The target is a DUF6922 domain-containing protein from Bacteroidota, and the sequence used here may be just one domain of it. The binding site is mostly helical, with a short loop, and mixes charged, polar and aromatic side chains. The binder is a nanobody.

Target sequence: MFWDQRYDDIDWTNGYRSIIARVIERGNQEDWEEMLHFYGRPKVVNALKNEIKYLPDYAIEDVCSYFNLRKEQLLCYNRKQLRKGHWI

Starting nanobody: QVQLQESGGGLVQAGGSLRLSCAASGSTSSIYAVGWYRQAPGKEREFVAAILFTGRTDYADSVKGRFTISRDNAKNTVYLQMNSLKPEDTAVYYCAVASDYTLDYPYWGQGTQVTVSS

This is the structural model for those sequences.
Amino acid sequence: MFWDQRYDDIDWTNGYRSIIARVIERGNQEDWEEMLHFYGRPKVVNALKNEIKYLPDYAIEDVCSYFNLRKEQLLCYNRKQLRKGHWI
Amino acid sequence: QVQLQESGGGLVQAGGSLRLSCAASGSTSSIYAVGWYRQAPGKEREFVAAILFTGRTDYADSVKGRFTISRDNAKNTVYLQMNSLKPEDTAVYYCAVASDYTLDYPYWGQGTQVTVSS
Repeated sequence: MFWDQRYDDIDWTNGYRSIIARVIERGNQEDWEEMLHFYGRPKVVNALKNEIKYLPDYAIEDVCSYFNLRKEQLLCYNRKQLRKGHWI
Repeated sequence: QVQLQESGGGLVQAGGSLRLSCAASGSTSSIYAVGWYRQAPGKEREFVAAILFTGRTDYADSVKGRFTISRDNAKNTVYLQMNSLKPEDTAVYYCAVASDYTLDYPYWGQGTQVTVSS
């Protein structure tokens, strides 16, 4: 997964937010386990809570289920609620 | 390759309950989601419920509140608890496996008949 040709342009250390979001959106269980092994669970959970600005609704549900989090703990969810009815 | 074995179908009176089982074997580490579908005579197959490897569940509107999907990872088995059954729930119920996020279901079990009498 991380060695996929589509990931060869990404800085694995400094581009981690995009990599985590991509794994959450499209990854299978093995990809999620590799992500957690590479970055560590604390870094991944912190990125979800505080740094990742967008996930589709299904991915928010997967994150909450997998990590036992509430939607209100996620930056991307809170951003969707504030933006309802207003486009910037 | 994943093999699926359904069980638990049968005849039940309206208002009754059944629990379906879908036991998976083979390459079970590649399972992304397990879904239940049903097909009544003369109708197209329709989605009932699914559970993903993340634990996320989804249900057709017609079964929400009555059916519960769950998973026993130790047994590689997914269950569909069906409560408050109605004659309209009569169908052959199939379990199916998806291997990725596109939720394309290439492998299906043989089906188990559920018949709900009034």

Numbering runs sequentially along each chain, rather than by an antibody scheme. All structures and binding effects come from computer modelling, not from measurement.

At the start, the nanobody's CDR2 loop makes most of the contacts. Its Phe53 lies against target Asn28, Gln29, Trp32 and Tyr66. Its Thr54 touches target Trp32, Asp62 and Tyr66, with a hydrogen bond to Asp62 and a backbone-to-backbone one with Tyr66. Its Arg56 meets target Tyr58, Glu61 and Asp62, forming a salt bridge with the last. From CDR1, Tyr32 rests on target Asn28, and from CDR3, Tyr101 rests on target Arg26. Every replacement below is made in the nanobody.

## Round 1: position 101

Changing tyrosine 101 to glutamate gives a design predicted to bind far worse than the start, which remains the running best. The tyrosine lies against target Arg26, whereas the variant has no reliable docked structure. Glutamate might seem a natural partner for arginine, but its charge apparently cannot substitute for a broad aromatic face.

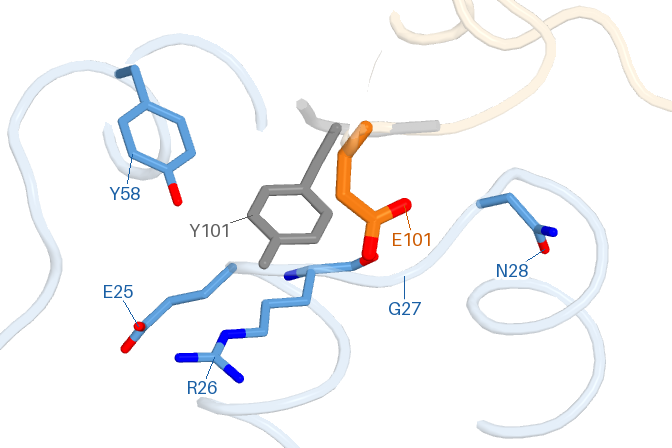
Tyrosine 101 to glutamate, overlaid on the earlier pose near target Arg26, with the old side chain gray, the new one orange and target residues blue. These views use one predicted model apiece and draw its polar contacts as dashes; only those that persist from model to model count as bonds in the text.

## Round 2: positions 32 and 54

With tyrosine 32 to lysine and threonine 54 to tyrosine, predicted binding is much worse, and both are dropped. The model cannot place this variant with confidence. Lysine removes the ring beside target Asn28, while tyrosine may be too large to preserve Thr54's hydrogen bond to target Asp62. Either could be responsible.

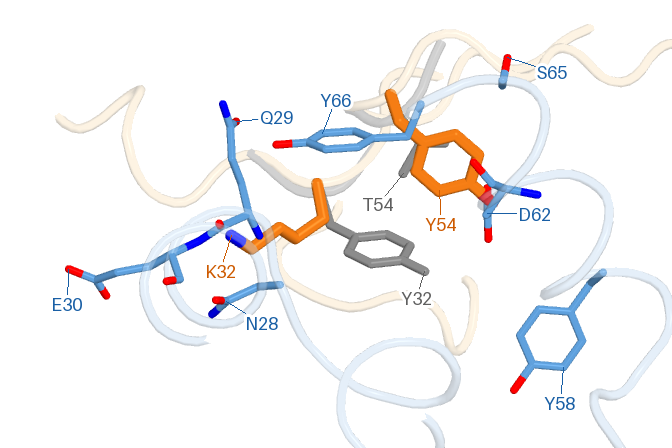
Tyrosine 32 to lysine and threonine 54 to tyrosine, overlaid on the earlier pose near target Asn28, Asp62 and Tyr66.

## Round 3: position 55

Replacing glycine 55 with alanine yields a design predicted to bind better, and it becomes the running best. Both residues only graze target Ser65, and nanobody Arg56 loses its contact with target Tyr58, so these changes do not explain the gain. Alanine allows fewer backbone conformations than glycine and may steady CDR2.

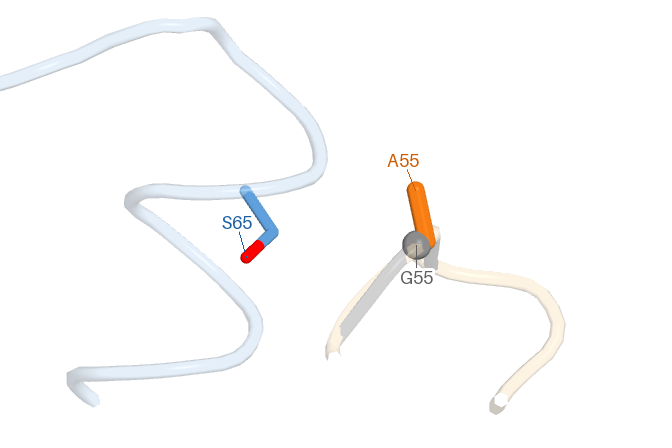
Glycine 55 to alanine, beside target Ser65.

## Round 4: position 53

Phenylalanine 53 to leucine is predicted to bind far worse and is set aside. In the running best, the ring spans target Asn28, Gln29 and Trp32; with leucine, no dependable pose emerges. Both side chains are hydrophobic, which suggests that this patch needs the size and flatness of the ring as well.

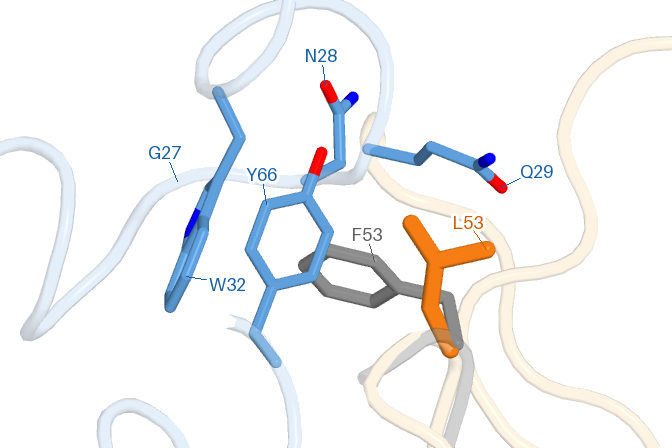
Phenylalanine 53 to leucine, overlaid on the earlier pose among target Asn28, Gln29 and Trp32.

## Round 5: positions 53 and 54

Combining phenylalanine 53 to leucine with threonine 54 to isoleucine is expected to make binding far worse, so neither is kept. The docking is again uncertain. Isoleucine is branched like threonine but has no hydroxyl to offer target Asp62. Since Leu53 alone already causes a large loss, isoleucine's own effect cannot be read.

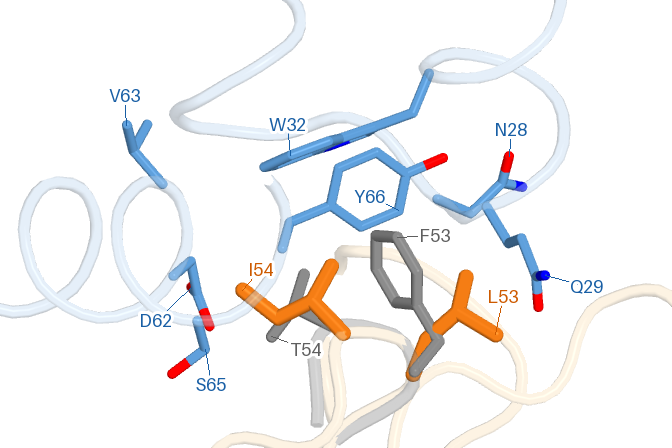
Phenylalanine 53 to leucine and threonine 54 to isoleucine, overlaid on the earlier pose near target Trp32, Asp62 and Tyr66.

## Round 6: positions 52 and 54

A variant carrying leucine 52 to arginine and threonine 54 to tryptophan is predicted to bind much worse and is discarded. Leu52 only brushes target Asp62, and arginine could in principle pair with that acid, but no trustworthy pose shows it doing so. Tryptophan may overfill Thr54's place against target Trp32 and Tyr66, though the two effects are not separated.

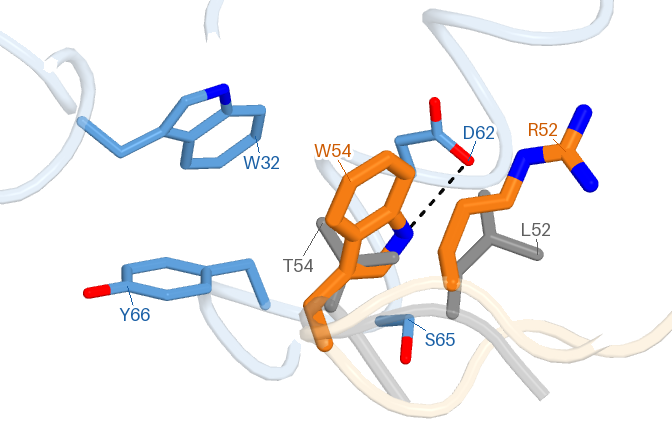
Leucine 52 to arginine and threonine 54 to tryptophan, near target Trp32, Asp62 and Tyr66.

## Round 7: position 101

For tyrosine 101 to leucine, the prediction is far worse binding, and the tyrosine stays. Its contact with target Arg26 gives way to an unsettled complex. Aromatic rings can lie along an arginine's flat, charged end, an interaction that leucine probably cannot reproduce.

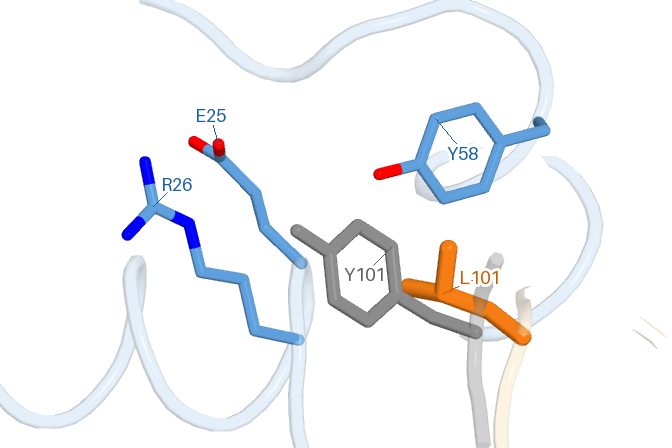
Tyrosine 101 to leucine, near target Glu25, Arg26 and Tyr58.

## Round 8: positions 56 and 99

Arginine 56 to tyrosine, together with serine 99 to arginine, is predicted to bind far worse, leaving the running best unchanged. In that design, Arg56 forms salt bridges with both target Glu61 and Asp62, while Ser99 scarcely reaches target Asn28. The variant cannot be docked reliably. Losing the positive charge beside two acids is a plausible cause, although the bulky Arg99 may contribute.

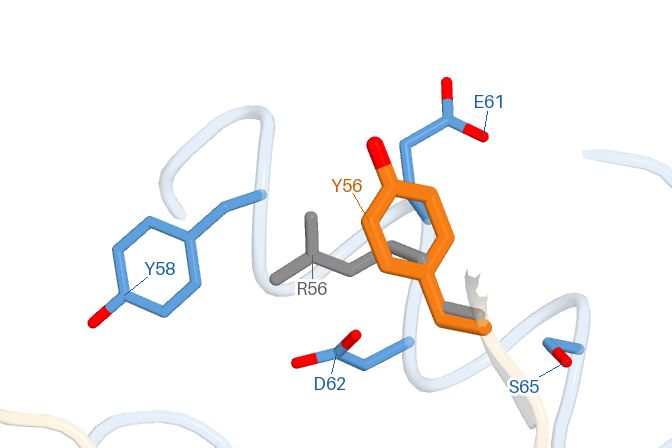
Arginine 56 to tyrosine, near target Glu61, Asp62 and Ser65.

## Round 9: position 56

On its own, arginine 56 to asparagine also leads to much worse predicted binding and is not retained. The model finds no convincing pose. Short, neutral asparagine cannot form salt bridges with target Glu61 and Asp62, and with leucine at nanobody position 52, there is presumably no other charge to take over.

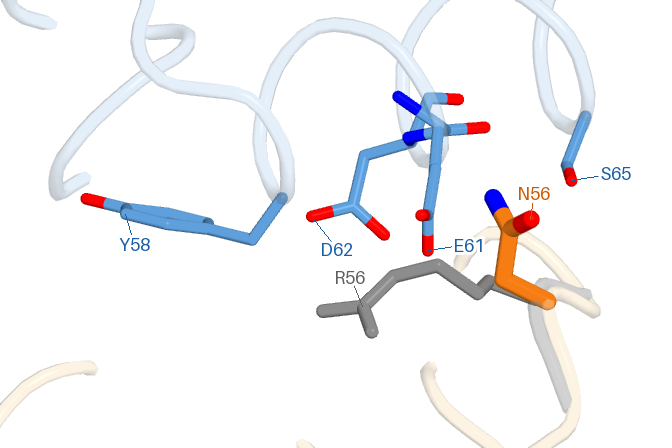
Arginine 56 to asparagine, overlaid on the earlier pose near target Glu61 and Asp62.

## Round 10: positions 53 and 101

When phenylalanine 53 to tyrosine accompanies tyrosine 101 to glutamine, the design is predicted to bind far worse, and both are abandoned. Its position on the target is uncertain. One replacement adds a hydroxyl to the ring lying against target Asn28, Gln29 and Trp32; the other removes the ring from target Arg26. The pairing leaves open whether Tyr53 alone would be tolerated.

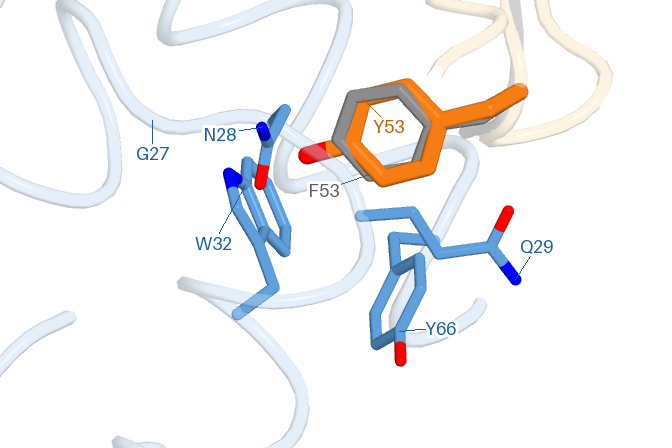
Phenylalanine 53 to tyrosine, overlaid on the earlier pose among target Asn28, Gln29 and Trp32.

## Round 11: positions 32 and 101

Tyrosine 32 to lysine plus tyrosine 101 to threonine makes predicted binding far worse, so both tyrosines remain. The rings that cover target Asn28 and Arg26 disappear together, and no reliable pose is left. Earlier losses at position 101 suggest that threonine could suffice to explain this, leaving Tyr32's importance unresolved.

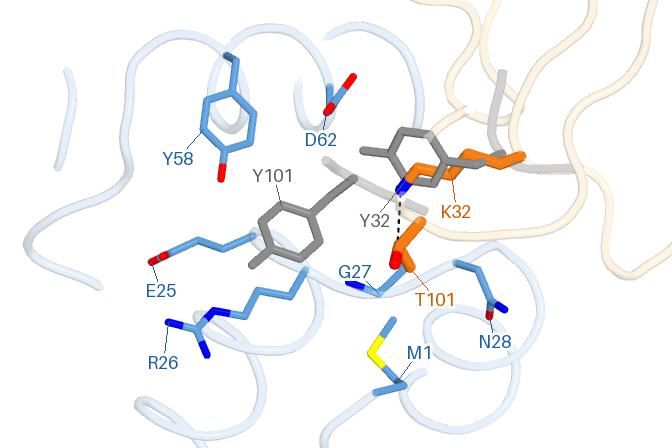
Tyrosine 32 to lysine and tyrosine 101 to threonine, near target Arg26 and Asn28.

## Round 12: positions 52 and 56

With leucine 52 to lysine and arginine 56 to histidine, the nanobody is predicted to bind better, and both enter the running best. Where leucine barely reached target Asp62, Lys52 presses against it and forms a salt bridge. His56 gives up arginine's two salt bridges but still touches target Glu61 and hydrogen-bonds to target Ser65. The positive charge has in effect moved, which may explain why arginine is dispensable here but not in round 9. Neither replacement can be credited alone.

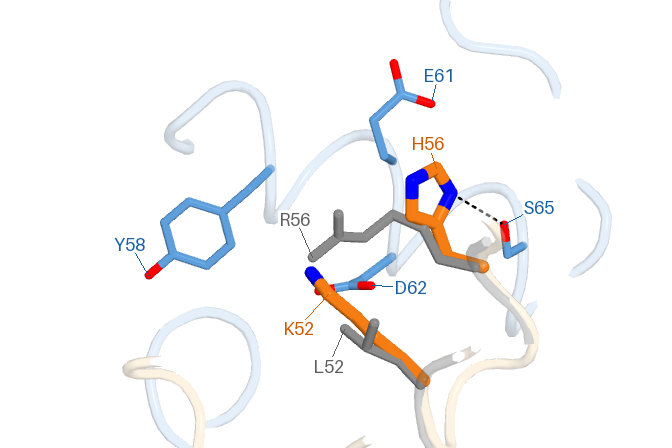
Leucine 52 to lysine and arginine 56 to histidine, near target Glu61, Asp62 and Ser65.

## Round 13: positions 52 and 101

Making lysine 52 to tyrosine alongside tyrosine 101 to phenylalanine gives much worse predicted binding, and neither is carried forward. Tyr52 hardly touches target Asp62, and the salt bridge is gone, while Phe101 still lies against target Arg26. The lost charge pair is the likelier cause, but a role for Tyr101's hydroxyl cannot be excluded.

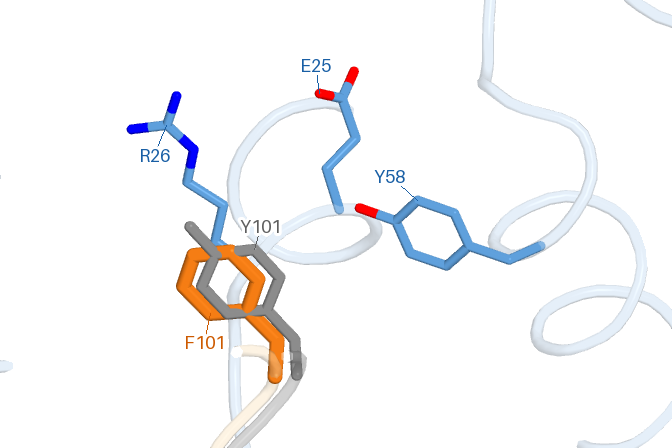
Tyrosine 101 to phenylalanine, near target Glu25, Arg26 and Tyr58.

## Round 14: position 101

Tyrosine 101 to leucine, now in the design containing Lys52 and His56, is again predicted to bind far worse and is dropped. This time leucine does contact target Arg26, but nanobody Lys52 loses its packing against target Asp62. Merely touching the arginine seems insufficient, and the tyrosine may also help seat the rest of the interface.

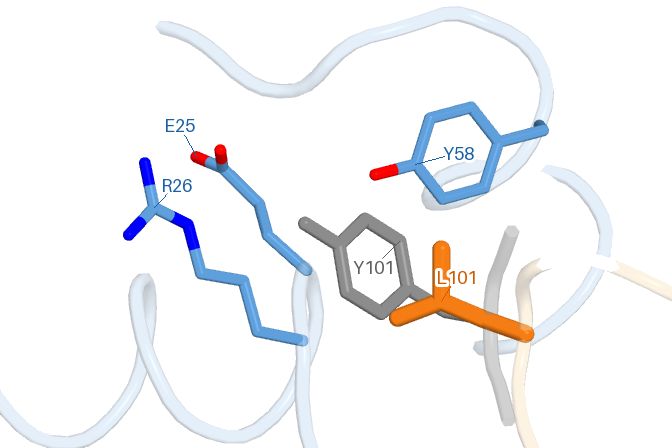
Tyrosine 101 to leucine, beside target Arg26 and Tyr58.

## Round 15: positions 99 and 104

Serine 99 to leucine and aspartate 104 to serine together produce a design predicted to bind better, which takes over as the running best. Neither CDR3 position touches the target consistently, before or after, so contacts offer no explanation. The pair might alter the loop's shape, or removing a negative charge might ease the approach to a partly acidic site.

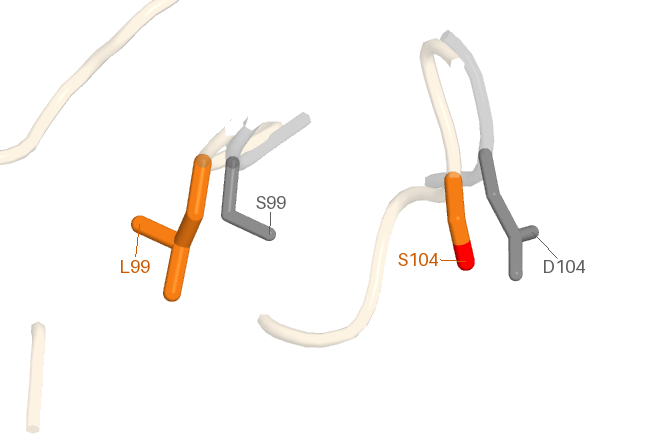
Serine 99 to leucine and aspartate 104 to serine, with no target residue close enough to be drawn.

## Round 16: positions 53 and 55

Predicted binding is far worse with phenylalanine 53 to threonine and alanine 55 to asparagine, and the running best stands. The variant has no well-defined pose. Small, polar threonine is unlikely to cover target Asn28, Gln29 and Trp32 as the ring does, consistent with round 4. Any effect of asparagine near target Ser65 is hidden in the combined result.

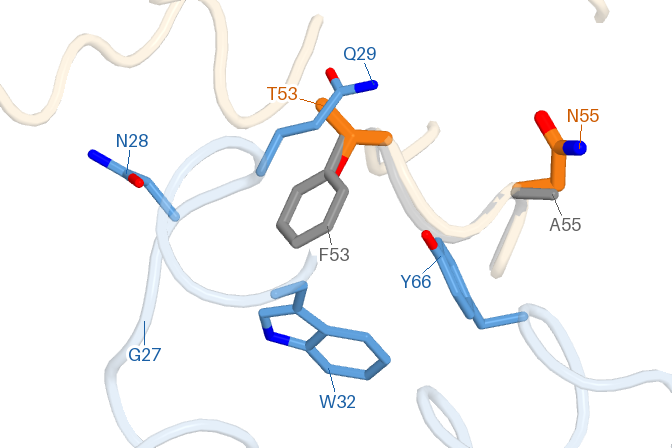
Phenylalanine 53 to threonine and alanine 55 to asparagine, overlaid on the earlier pose near target Asn28, Gln29 and Trp32.

## Round 17: positions 29 and 101

The design with serine 29 to histidine and tyrosine 101 to glutamine is predicted to bind worse and is not kept. In CDR1, His29 rests on target Glu30, which serine only skimmed. Gln101 maintains contact with target Arg26, and nanobody His56 gains a hydrogen bond to target Glu61. These additions may cushion the loss of the ring, since the decline is milder than in other rounds involving position 101.

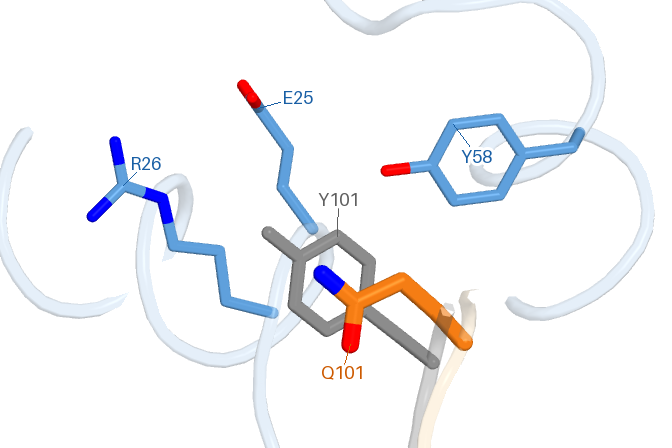
Tyrosine 101 to glutamine, near target Glu25, Arg26 and Tyr58.

## Round 18: positions 56 and 106

Histidine 56 to arginine, paired with proline 106 to alanine, is predicted to bind far worse, and both are rejected. Histidine touches only target Glu61, whereas arginine restores salt bridges to Glu61 and Asp62, so the contacts do not account for the loss. Arginine may compete with nanobody Lys52 for the same acid. Alternatively, removing the proline may loosen CDR3, although position 106 has no lasting target contact in either design.

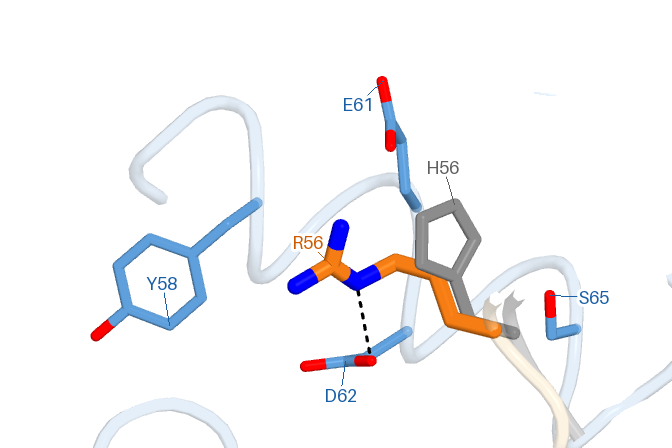
Histidine 56 to arginine, near target Glu61, Asp62 and Ser65.

## The final design and what the target favors

The best design overall comes from round 15 and carries Lys52, Ala55, His56, Leu99 and Ser104. It is predicted to bind far better than the start, with a confidently modelled interface.

Final nanobody: QVQLQESGGGLVQAGGSLRLSCAASGSTSSIYAVGWYRQAPGKEREFVAAIKFTAHTDYADSVKGRFTISRDNAKNTVYLQMNSLKPEDTAVYYCAVALDYTLSYPYWGQGTQVTVSS

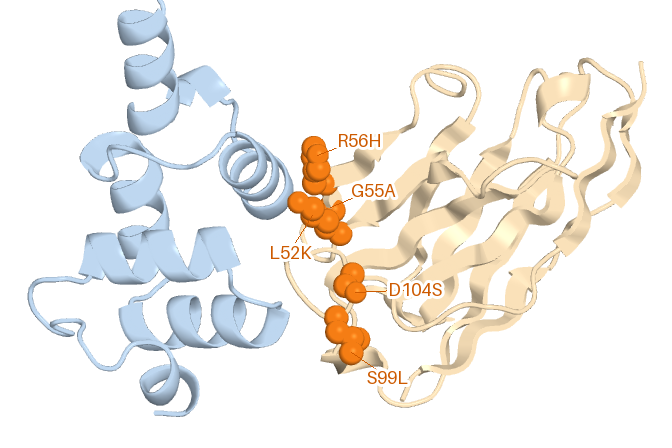
The whole final complex, with the target pale blue, the nanobody pale orange and the side chains that differ from the start as orange spheres.

The predictions favor two aromatic anchors on the nanobody: Phe53 across target Asn28, Gln29 and Trp32, and Tyr101 against target Arg26. Nanobody Thr54 supplies a compact, hydrogen-bonding side chain at target Asp62, and Tyr32 covers target Asn28. Both are reasonable to keep, though neither is ever replaced alone.

The target's acidic patch appears to want a well-placed positive charge, best supplied here by nanobody Lys52 at Asp62, with His56 beside Glu61. At the margins, the predictions favor alanine over glycine at nanobody position 55, and Leu99 with Ser104 as a pair.

The modelling argues against non-aromatic side chains at positions 53 and 101, against leaving the acidic patch without a positive partner and, less certainly, against bulky rings at position 54. Extra salt bridges alone are no guarantee of better predicted binding.